The target was a CheW-like domain-containing protein from Chromatiales.

Target sequence: MQRTEDVFDYLDWINGQVEAHAVGLPRNEDHVRTWQGILFAVDGRRMLVALDEVRAIVTPPRQVALPGAKPWVVGLANLRGELTGVFDLARFWFDNPAPASRHSVVFLAKRAQAASAFLVERSYGIRQVPYGEERPLSESEHHGDLAALPGFHQEVRLNDEWLPVMEFGSLLENDQFHNAVA

Starting minibinder sequence: PSPPVRLALFYLQLLRVFAESAIEDGVSREFLKGLIPALRKVARTLAEEAKTDPYVRRKKEEAERLVRELEKLQ

Co-folded model of the target and the binder:
Amino acid sequence: MQRTEDVFDYLDWINGQVEAHAVGLPRNEDHVRTWQGILFAVDGRRMLVALDEVRAIVTPPRQVALPGAKPWVVGLANLRGELTGVFDLARFWFDNPAPASRHSVVFLAKRAQAASAFLVERSYGIRQVPYGEERPLSESEHHGDLAALPGFHQEVRLNDEWLPVMEFGSLLENDQFHNAVA
Amino acid sequence: PSPPVRLALFYLQLLRVFAESAIEDGVSREFLKGLIPALRKVARTLAEEAKTDPYVRRKKEEAERLVRELEKLQ
């Protein structure tokens, strides 16, 4: 299921990425229903997030650090006039800091009560993901370690690769994520 | 607390740390300008449940107190 209303405000950057790296599957002409996901990496691991959970993808902004916050809380940034929390997913999930990289981006989560941005290693752009090719992470051959982590419930098969699906909604409601100050 | 209130309480933790730093040590004007609206949004989000939950009410009052302190700096 796709929700597009907030995406229109941020299409310029996403559209440029799609045009540069477009991989199109015929929608409905092959009788395959698809959803749009963004392929990205955290701690060297490739994963997907539904496009309709992301308001914008931007280069990492200048942040102000928060003394006393957990290491995975990078800081606060002013993104387009909105004070936004910036969180390092590699540190949060795997206790590994995101590597310094010119490819690093932050994903601004859609519909957060307070604006939340998630630092990832890089984005590989949008993919058309078929429905019906999913299974619980508890059944995963390669990603079962993610089943216990906040924000993960399932993986999907795309082009003969099983990819975990990260869910911002589930992450934003998780108790460990809410324990941000030591 | 409901999911929106839980998220607002989470952001109050972060915003309080930042507000205390701004009051004591200063921050750039860019970040100070964003802080007051963010705290007001937290207080508004907490308002309905604050009527029946004393913990949520105390946190709403904390957000409102921080707004008043920060307004003195402008």
């Amino acid at each position: 299921m796709q929700r597009t209303e907030d995406v229109f405000d941020y299409l310029d950057w996403i559209n440029g990425q799609v045009e540069a790296h477009a991989v199109g599957l015929p929608r409905n002409e092959d009788h395959v229903r698809t959803w749009q996901g963004i392929l990205f990496a955290v701690d060297g691991r490739r994963m997907l997030v539904a496009l309709d959970e992301v308001r914008a993808i931007v280069t990492p902004p200048r942040q102000v650090a928060l003394p006393g916050a957990k290491p995975w809380v990078v800081g606060l940034a002013n993104l387009r006039g909105e004070l936004t929390g910036v969180f390092d997913l590699a540190r949060f999930w795997f206790d590994n800091p995101a590597p310094a990289s010119r490819h690093s981006v932050v994903f601004l989560a859609k519909r957060a009560q307070a604006a939340s941005a998630f630092l990832v290693e890089r984005s590989y752009g949008i993919r058309q993901v078929p429905y019906g090719e999913e299974r619980p992470l508890s059944e995963s051959e390669h990603h079962g370690d993610l089943a216990a982590l906040p924000g993960f419930h399932q993986e999907v098969r795309l082009n003969d690769e099983w990819l975990p699906v990260m869910e911002f909604g589930s992450l934003l409601e998780n108790d460990q994520f809410h324990n941000a100050v030591a | 607390p409901s999911p929106p209130v839980r998220l607002a309480l989470f952001y109050l933790q972060l915003l309080r740390v930042f507000a205390e730093s701004a009051i004591e040590d200063g921050v750039s004007r860019e970040f100070l300008k964003g802080l007051i609206p963010a705290l007001r949004k937290v207080a508004r989000t907490l308002a309905e449940e604050a009527k029946t939950d004393p913990y949520v009410r105390r946190k709403k009052e904390e957000a409102e107190r921080l707004v008043r302190e920060l307004e003195k700096l402008q």

Nothing was measured in the laboratory; all structures and effects on binding are computed predictions.

The first round made V17Y in helix 1 of the starting binder, the initial reference. Val17 rested against the target's Leu66 and Pro67. With this edit, binding was predicted to be poorer. The variant could not be placed reliably on the target, so its contacts were unknown; a rigid aromatic ring may have been hard to accommodate here.

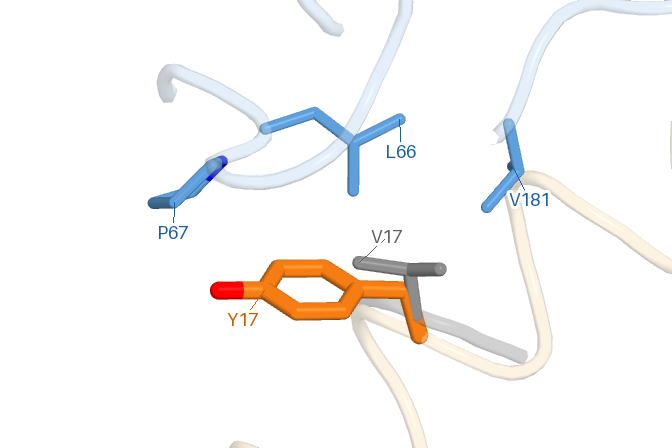
V17Y, with the old side chain in gray, the new one in orange, and target residues Leu66, Pro67 and Val181 in blue. Throughout, dashed lines are the polar contacts of just the one model drawn; the text counts only contacts that most of the models share.

Round 2 made L14I, one turn earlier in the helix, where leucine touched the target's Leu66 and Phe87. Applied to this binder, the edit was predicted to be detrimental. No dependable bound arrangement emerged. Since the two side chains are isomers, shape was the likely cause: isoleucine branches closer to the backbone.

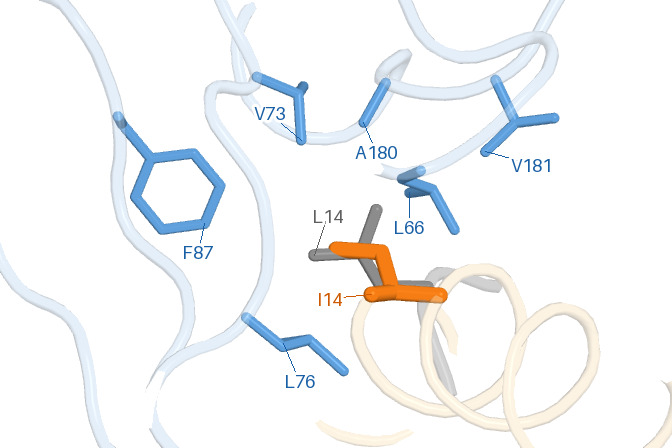
L14I near target residues Leu66, Leu76 and Phe87.

Round 3 combined F10R+F18N in helix 1. Phe10 lay against the target's Phe87, Phe177, His178 and Ala180, and Phe18 against its Val64, Leu66, Leu76 and Leu83. Under these edits, predicted affinity went down sharply, and the binder's placement was uncertain. Polar side chains probably suited these largely hydrophobic patches poorly, though neither edit could be blamed alone.

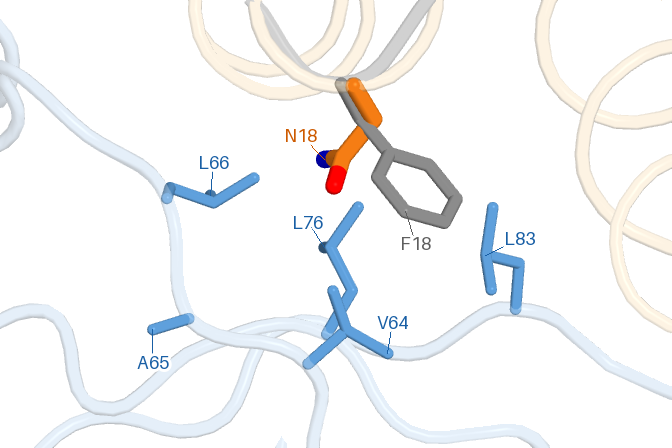
F18N, with the variant overlaid on the reference pose, near target residues Val64, Leu66, Leu76 and Leu83.

Round 4 made L35G in helix 2, removing a side chain that leaned on the target's Leu83. The prediction flagged a possible large gain in affinity, and the variant became the reference. Gly35 only grazed Leu83, while the binder's Phe31 gained contacts with target Arg62 and Gln63, and its Phe18 lost target Leu66. Removing bulk may have let helix 2 settle more comfortably, outweighing glycine's usual cost to a helix.

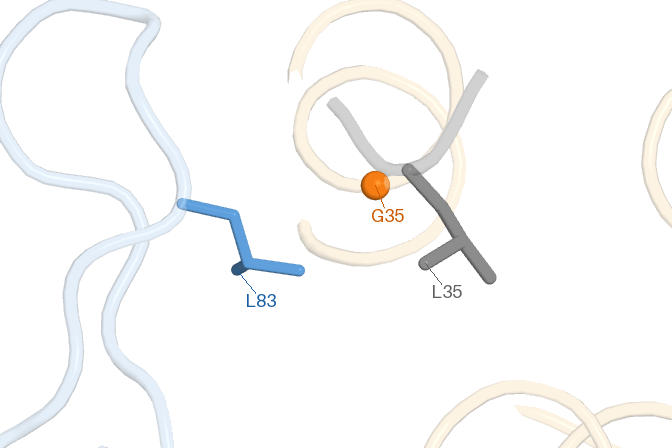
L35G beside target residue Leu83.

Round 5 made Y11M in helix 1. In the reference, Tyr11 touched the target's Gly85, Ala114 and Ala115, and hydrogen-bonded to the backbone of Gly85 and Ala115. Modelled binding after the edit was tentatively improved, and Y11M was carried forward. Met11 lay against target Ala114 without those hydrogen bonds, and the binder's Phe10 lost target Ala180. A flexible nonpolar chain may have fitted more easily than the ring, but the contacts alone did not explain the gain.

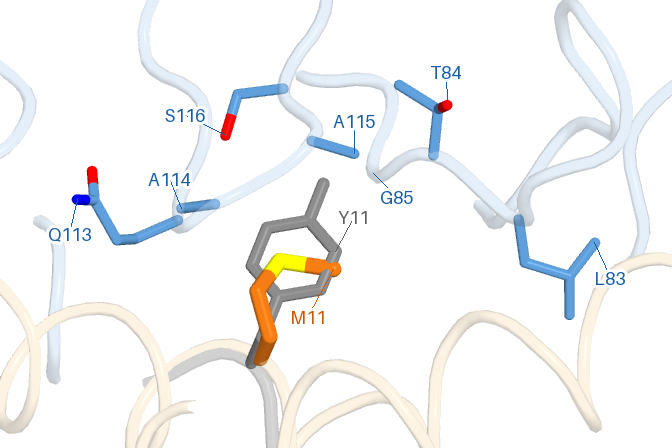
Y11M near target residues Gly85, Ala114 and Ala115.

Round 6 paired L7G+S21V in helix 1. Leu7 touched the target's Gln113, Ala114 and Leu172, whereas Ser21 had no consistent partner. With both edits made, binding was expected to be better, and both entered the reference. Gly7 only brushed target Gln113 and Ala114, while Val21 met target Val64 and Pro67. The binder's Pro3 gained target Gln113 and its Phe10 gained Ala114 and Ala180, although its Lys41 lost a hydrogen bond to the target's Ala112 backbone. Either new hydrophobic contact or relief of crowding could have been responsible.

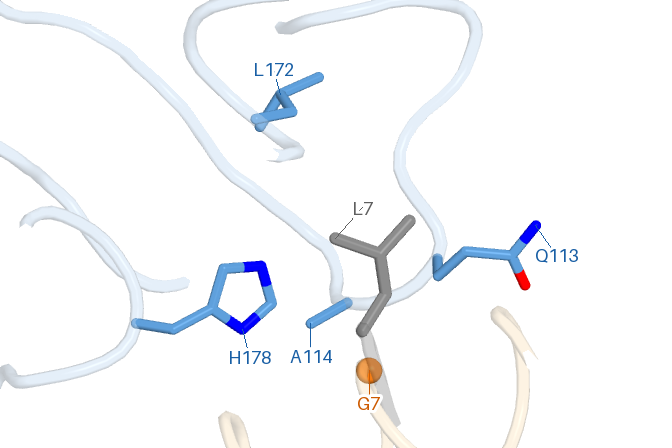
L7G near target residues Gln113, Ala114 and Leu172.

Round 7 made R6H+V27I. Arg6, in helix 1, hydrogen-bonded to the target's Glu173 backbone, formed a salt bridge with Asp175 and touched His178; Val27, in the binder's loop, touched target Val64. The pair was predicted to be neutral for binding and was not kept. His6 retained only His178, and Ile27 stayed on Val64. Target Leu83 exchanged contact with the binder's Phe31 for its Ala38. The arginine's polar bonds seemed to add little, unless the other edit offset their loss.

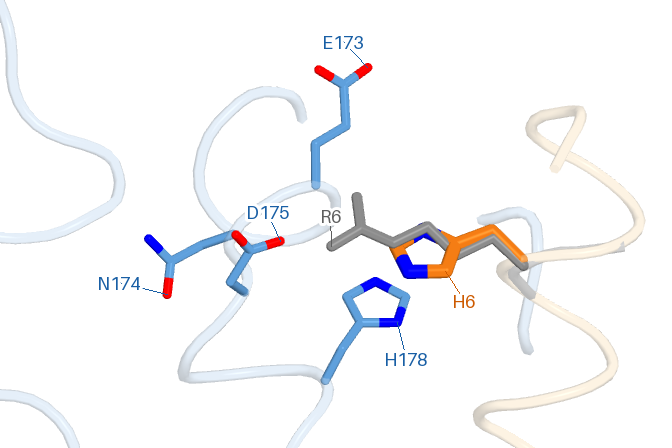
R6H near target residues Glu173, Asp175 and His178.

Round 8 made Q13T in helix 1. Gln13 hydrogen-bonded to the target backbone at His178, Ala180 and Val181, and also lay against Val181. Under this edit, computed affinity held steady, leaving the reference unchanged. The shorter threonine kept only a glancing contact with Val181. The lost hydrogen bonds may have been worth little more than the bonds to water that could replace them.

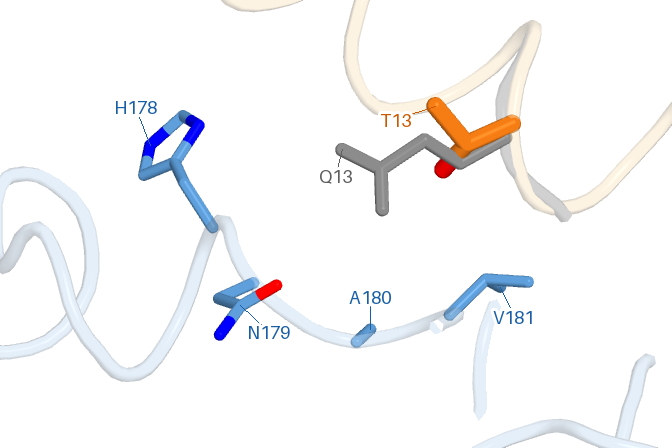
Q13T near target residues His178, Ala180 and Val181.

Round 9 made L14Y, at a leucine that now sat among the target's Leu66, Leu76 and Phe87. The prediction flagged a possible loss of affinity, so leucine stayed. Tyr14 kept Leu76 and Phe87 but lost Leu66, and the binder's Met11 parted from target Ala115. Together with L14I, this suggested a hydrophobic site matched to leucine, accommodating neither different branching nor a larger, hydroxyl-bearing ring.

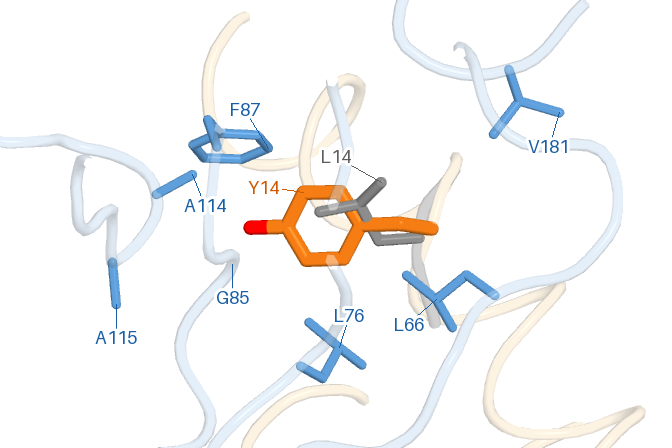
L14Y among target residues Leu66, Leu76 and Phe87.

Round 10 combined F10P+E30D. Phe10 contacted the target's Phe87, Ala114, Phe177, His178 and Ala180, while Glu30, in helix 2, formed a salt bridge with target Arg62. Modelled binding afterwards was tentatively reduced, and the pair was set aside. Pro10 reached only His178; Asp30 kept the salt bridge and added a backbone hydrogen bond to target Asn78. The binder's Pro3 lost target Gln113, and its Arg6 lost the bonds to Glu173 and Asp175. Proline, which removes the aromatic ring and can distort a helix, was the likelier cause, though it was not tested alone.

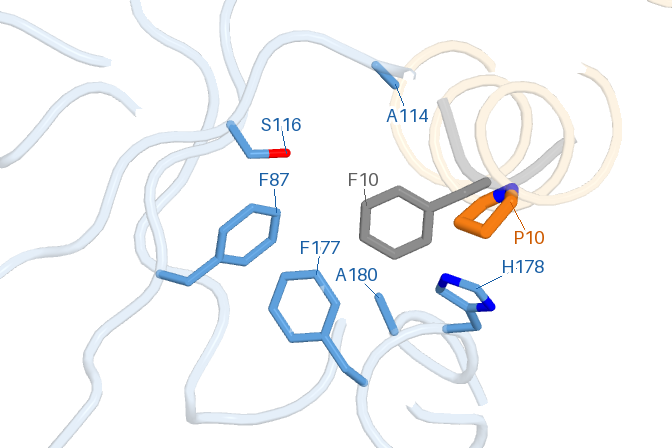
F10P near target residues Phe87, Phe177 and His178.

Round 11 made G34A in helix 2, where glycine scarcely reached the target's Leu83. With alanine there, binding was expected to be comparable, and the reference stood. The new methyl group rested on Leu83, and the binder's Glu30 gained a hydrogen bond to target Asn78. There was apparently room for a small side chain, but little benefit from it.

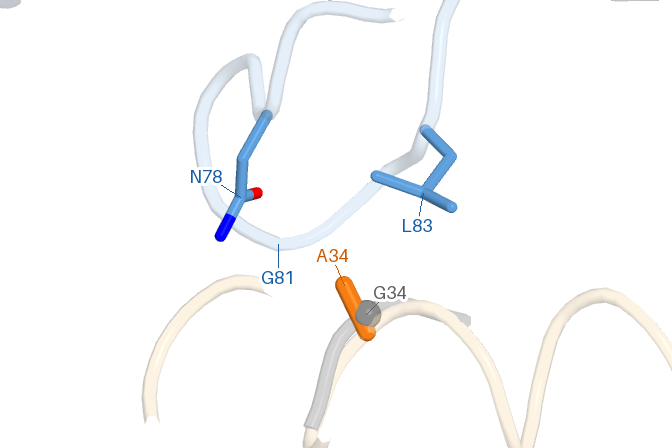
G34A near target residues Asn78, Gly81 and Leu83.

Round 12 made V17K, at a valine that now touched the target's Leu66, Pro67 and Val181. Applied to this binder, the edit was predicted to be neutral and was not retained. Lys17 kept Leu66 and Val181 but lost Pro67. Its flexible hydrocarbon stem could plausibly stand in for valine while the charge faced water, an adjustment less open to tyrosine.

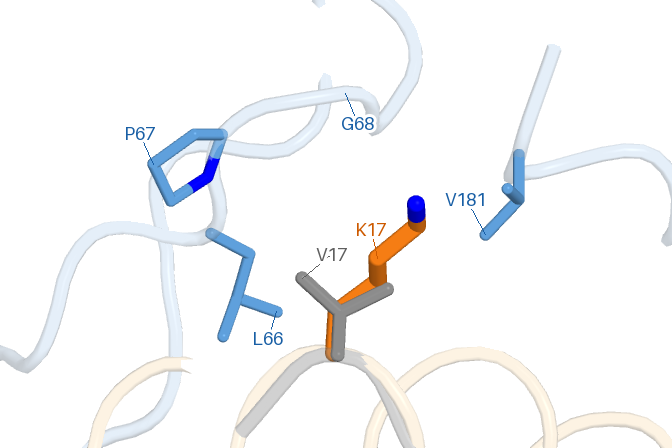
V17K near target residues Leu66, Pro67 and Val181.

Round 13 made F18G, removing a ring that lay against the target's Val64, Leu76 and Leu83. Under this edit, predicted affinity went down, and phenylalanine stayed. Gly18 made only faint contact with target Leu66. The binder's Phe31 gained target Leu76 while losing Gln63 and Ala77, and its Ala38 met target Leu83. These shifts apparently could not replace the buried ring, and glycine may also have loosened helix 1.

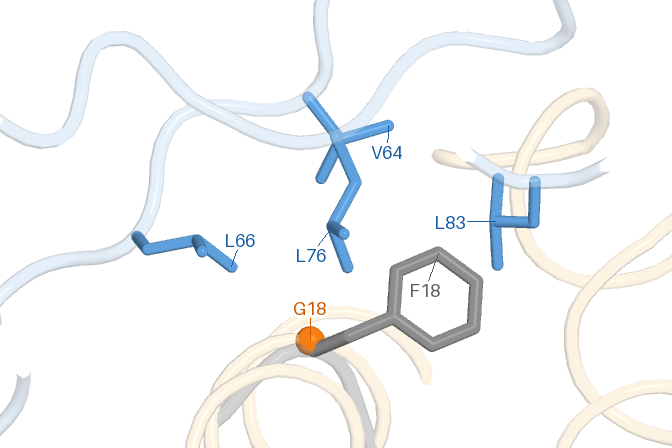
F18G near target residues Val64, Leu66, Leu76 and Leu83.

Round 14 made F31L in helix 2, where the ring spanned the target's Arg62, Gln63, Val64, Ala77 and Leu83. The prediction flagged the edit as possibly having no effect on affinity, and it was not kept. Leu31 held only Val64 and Ala77, and the binder's Val27 lost target Val64. Covering that small nonpolar patch may have been the main contribution of position 31.

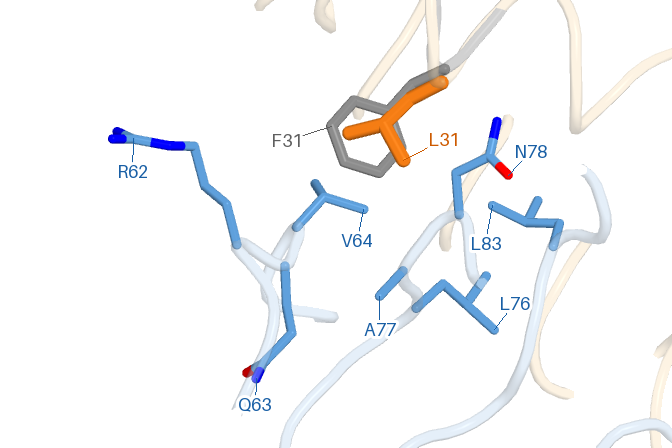
F31L near target residues Arg62, Val64, Ala77 and Leu83.

Round 15 made R6A, at the arginine that bonded to the target's Glu173 and Asp175 and touched His178. Modelled binding after the edit was tentatively unchanged, and the reference remained. Ala6 lost both polar bonds and merely skimmed His178. This single edit supported the reading of round 7: the salt bridge, perhaps exposed to water, gave little net benefit.

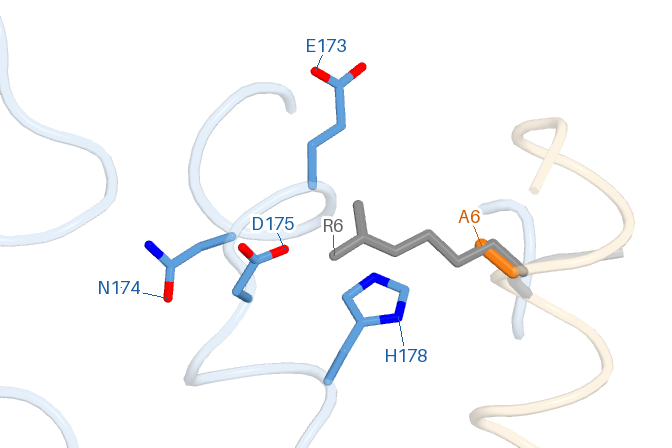
R6A near target residues Glu173, Asp175 and His178.

Round 16 made L15I in helix 1, where leucine lightly brushed the target's Leu76 and Leu83. With this edit, binding was predicted to be far poorer, and leucine was retained. Ile15 sat against Leu83, so the contacts did not explain the size of the loss. Branching near the backbone may have disturbed the helix or the binder's internal packing.

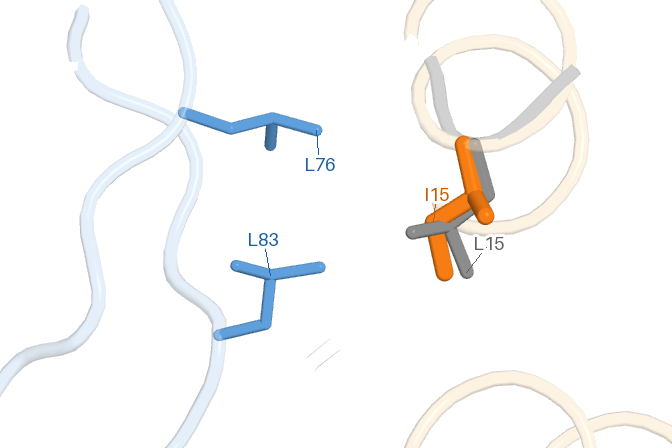
L15I beside target residues Leu76 and Leu83.

Round 17 made V17R, again replacing the valine against the target's Leu66, Pro67 and Val181. The edit was predicted to be neutral for binding and was not adopted. Like lysine, Arg17 kept Leu66 and Val181 and gave up Pro67, consistent with a position at the rim of the interface that tolerated long, flexible side chains.

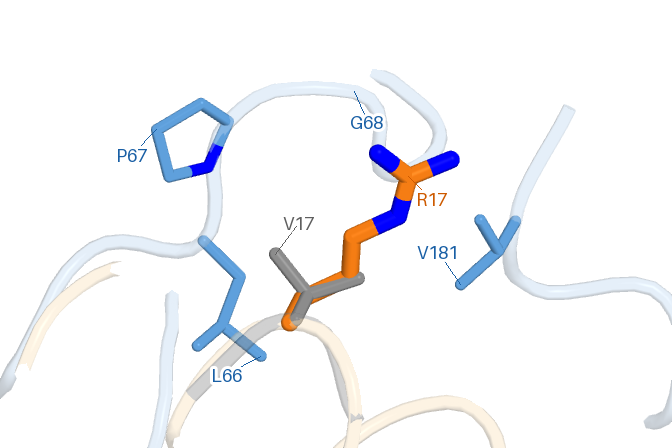
V17R near target residues Leu66, Pro67 and Val181.

The best design overall was the reference established in round 6, carrying L7G+Y11M+S21V+L35G. It was predicted to bind far better than the start, with a confidently modelled interface.

Final sequence: PSPPVRGALFMLQLLRVFAEVAIEDGVSREFLKGGIPALRKVARTLAEEAKTDPYVRRKKEEAERLVRELEKLQ

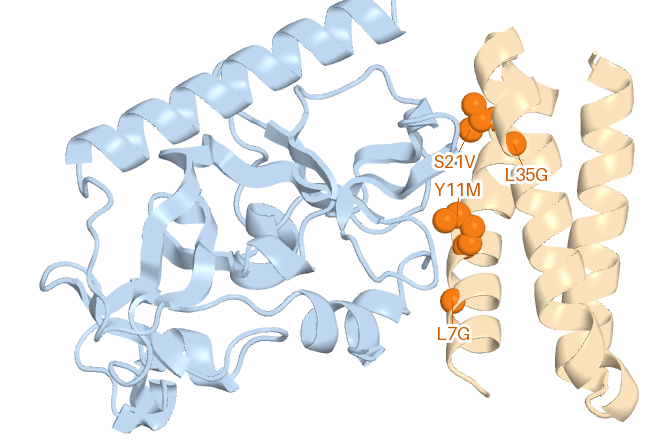
The whole final complex, with the target in pale blue, the binder in pale orange, and L7G+Y11M+S21V+L35G marked by orange spheres.

The predictions favored a binder that presented a closely fitted hydrophobic face on helix 1. Leu14 suited the target's Leu66, Leu76 and Phe87, and Phe18 its Val64, Leu76 and Leu83. The binder's Phe10 appeared to supply an important ring against target Phe87 and Phe177, although it was changed only in paired edits. Leucine was strongly preferred to isoleucine at binder position 15, and methionine ranked above tyrosine at 11. Glycine at 7 and valine at 21 were favored as a pair. On helix 2, glycine was much better than leucine at 35, beside target Leu83, while either phenylalanine or leucine served at 31.

The polar bonds of the binder's Arg6 and Gln13 could each be given up at little predicted cost, and position 17 accepted valine, lysine or arginine. The predictions argued against isoleucine at 14 or 15, tyrosine at 14 or 17 (the latter tried only on the starting design), and removal of the aromatic rings of helix 1. Overall, they favored nonpolar side chains of a fitting size and shape over a larger number of contacts.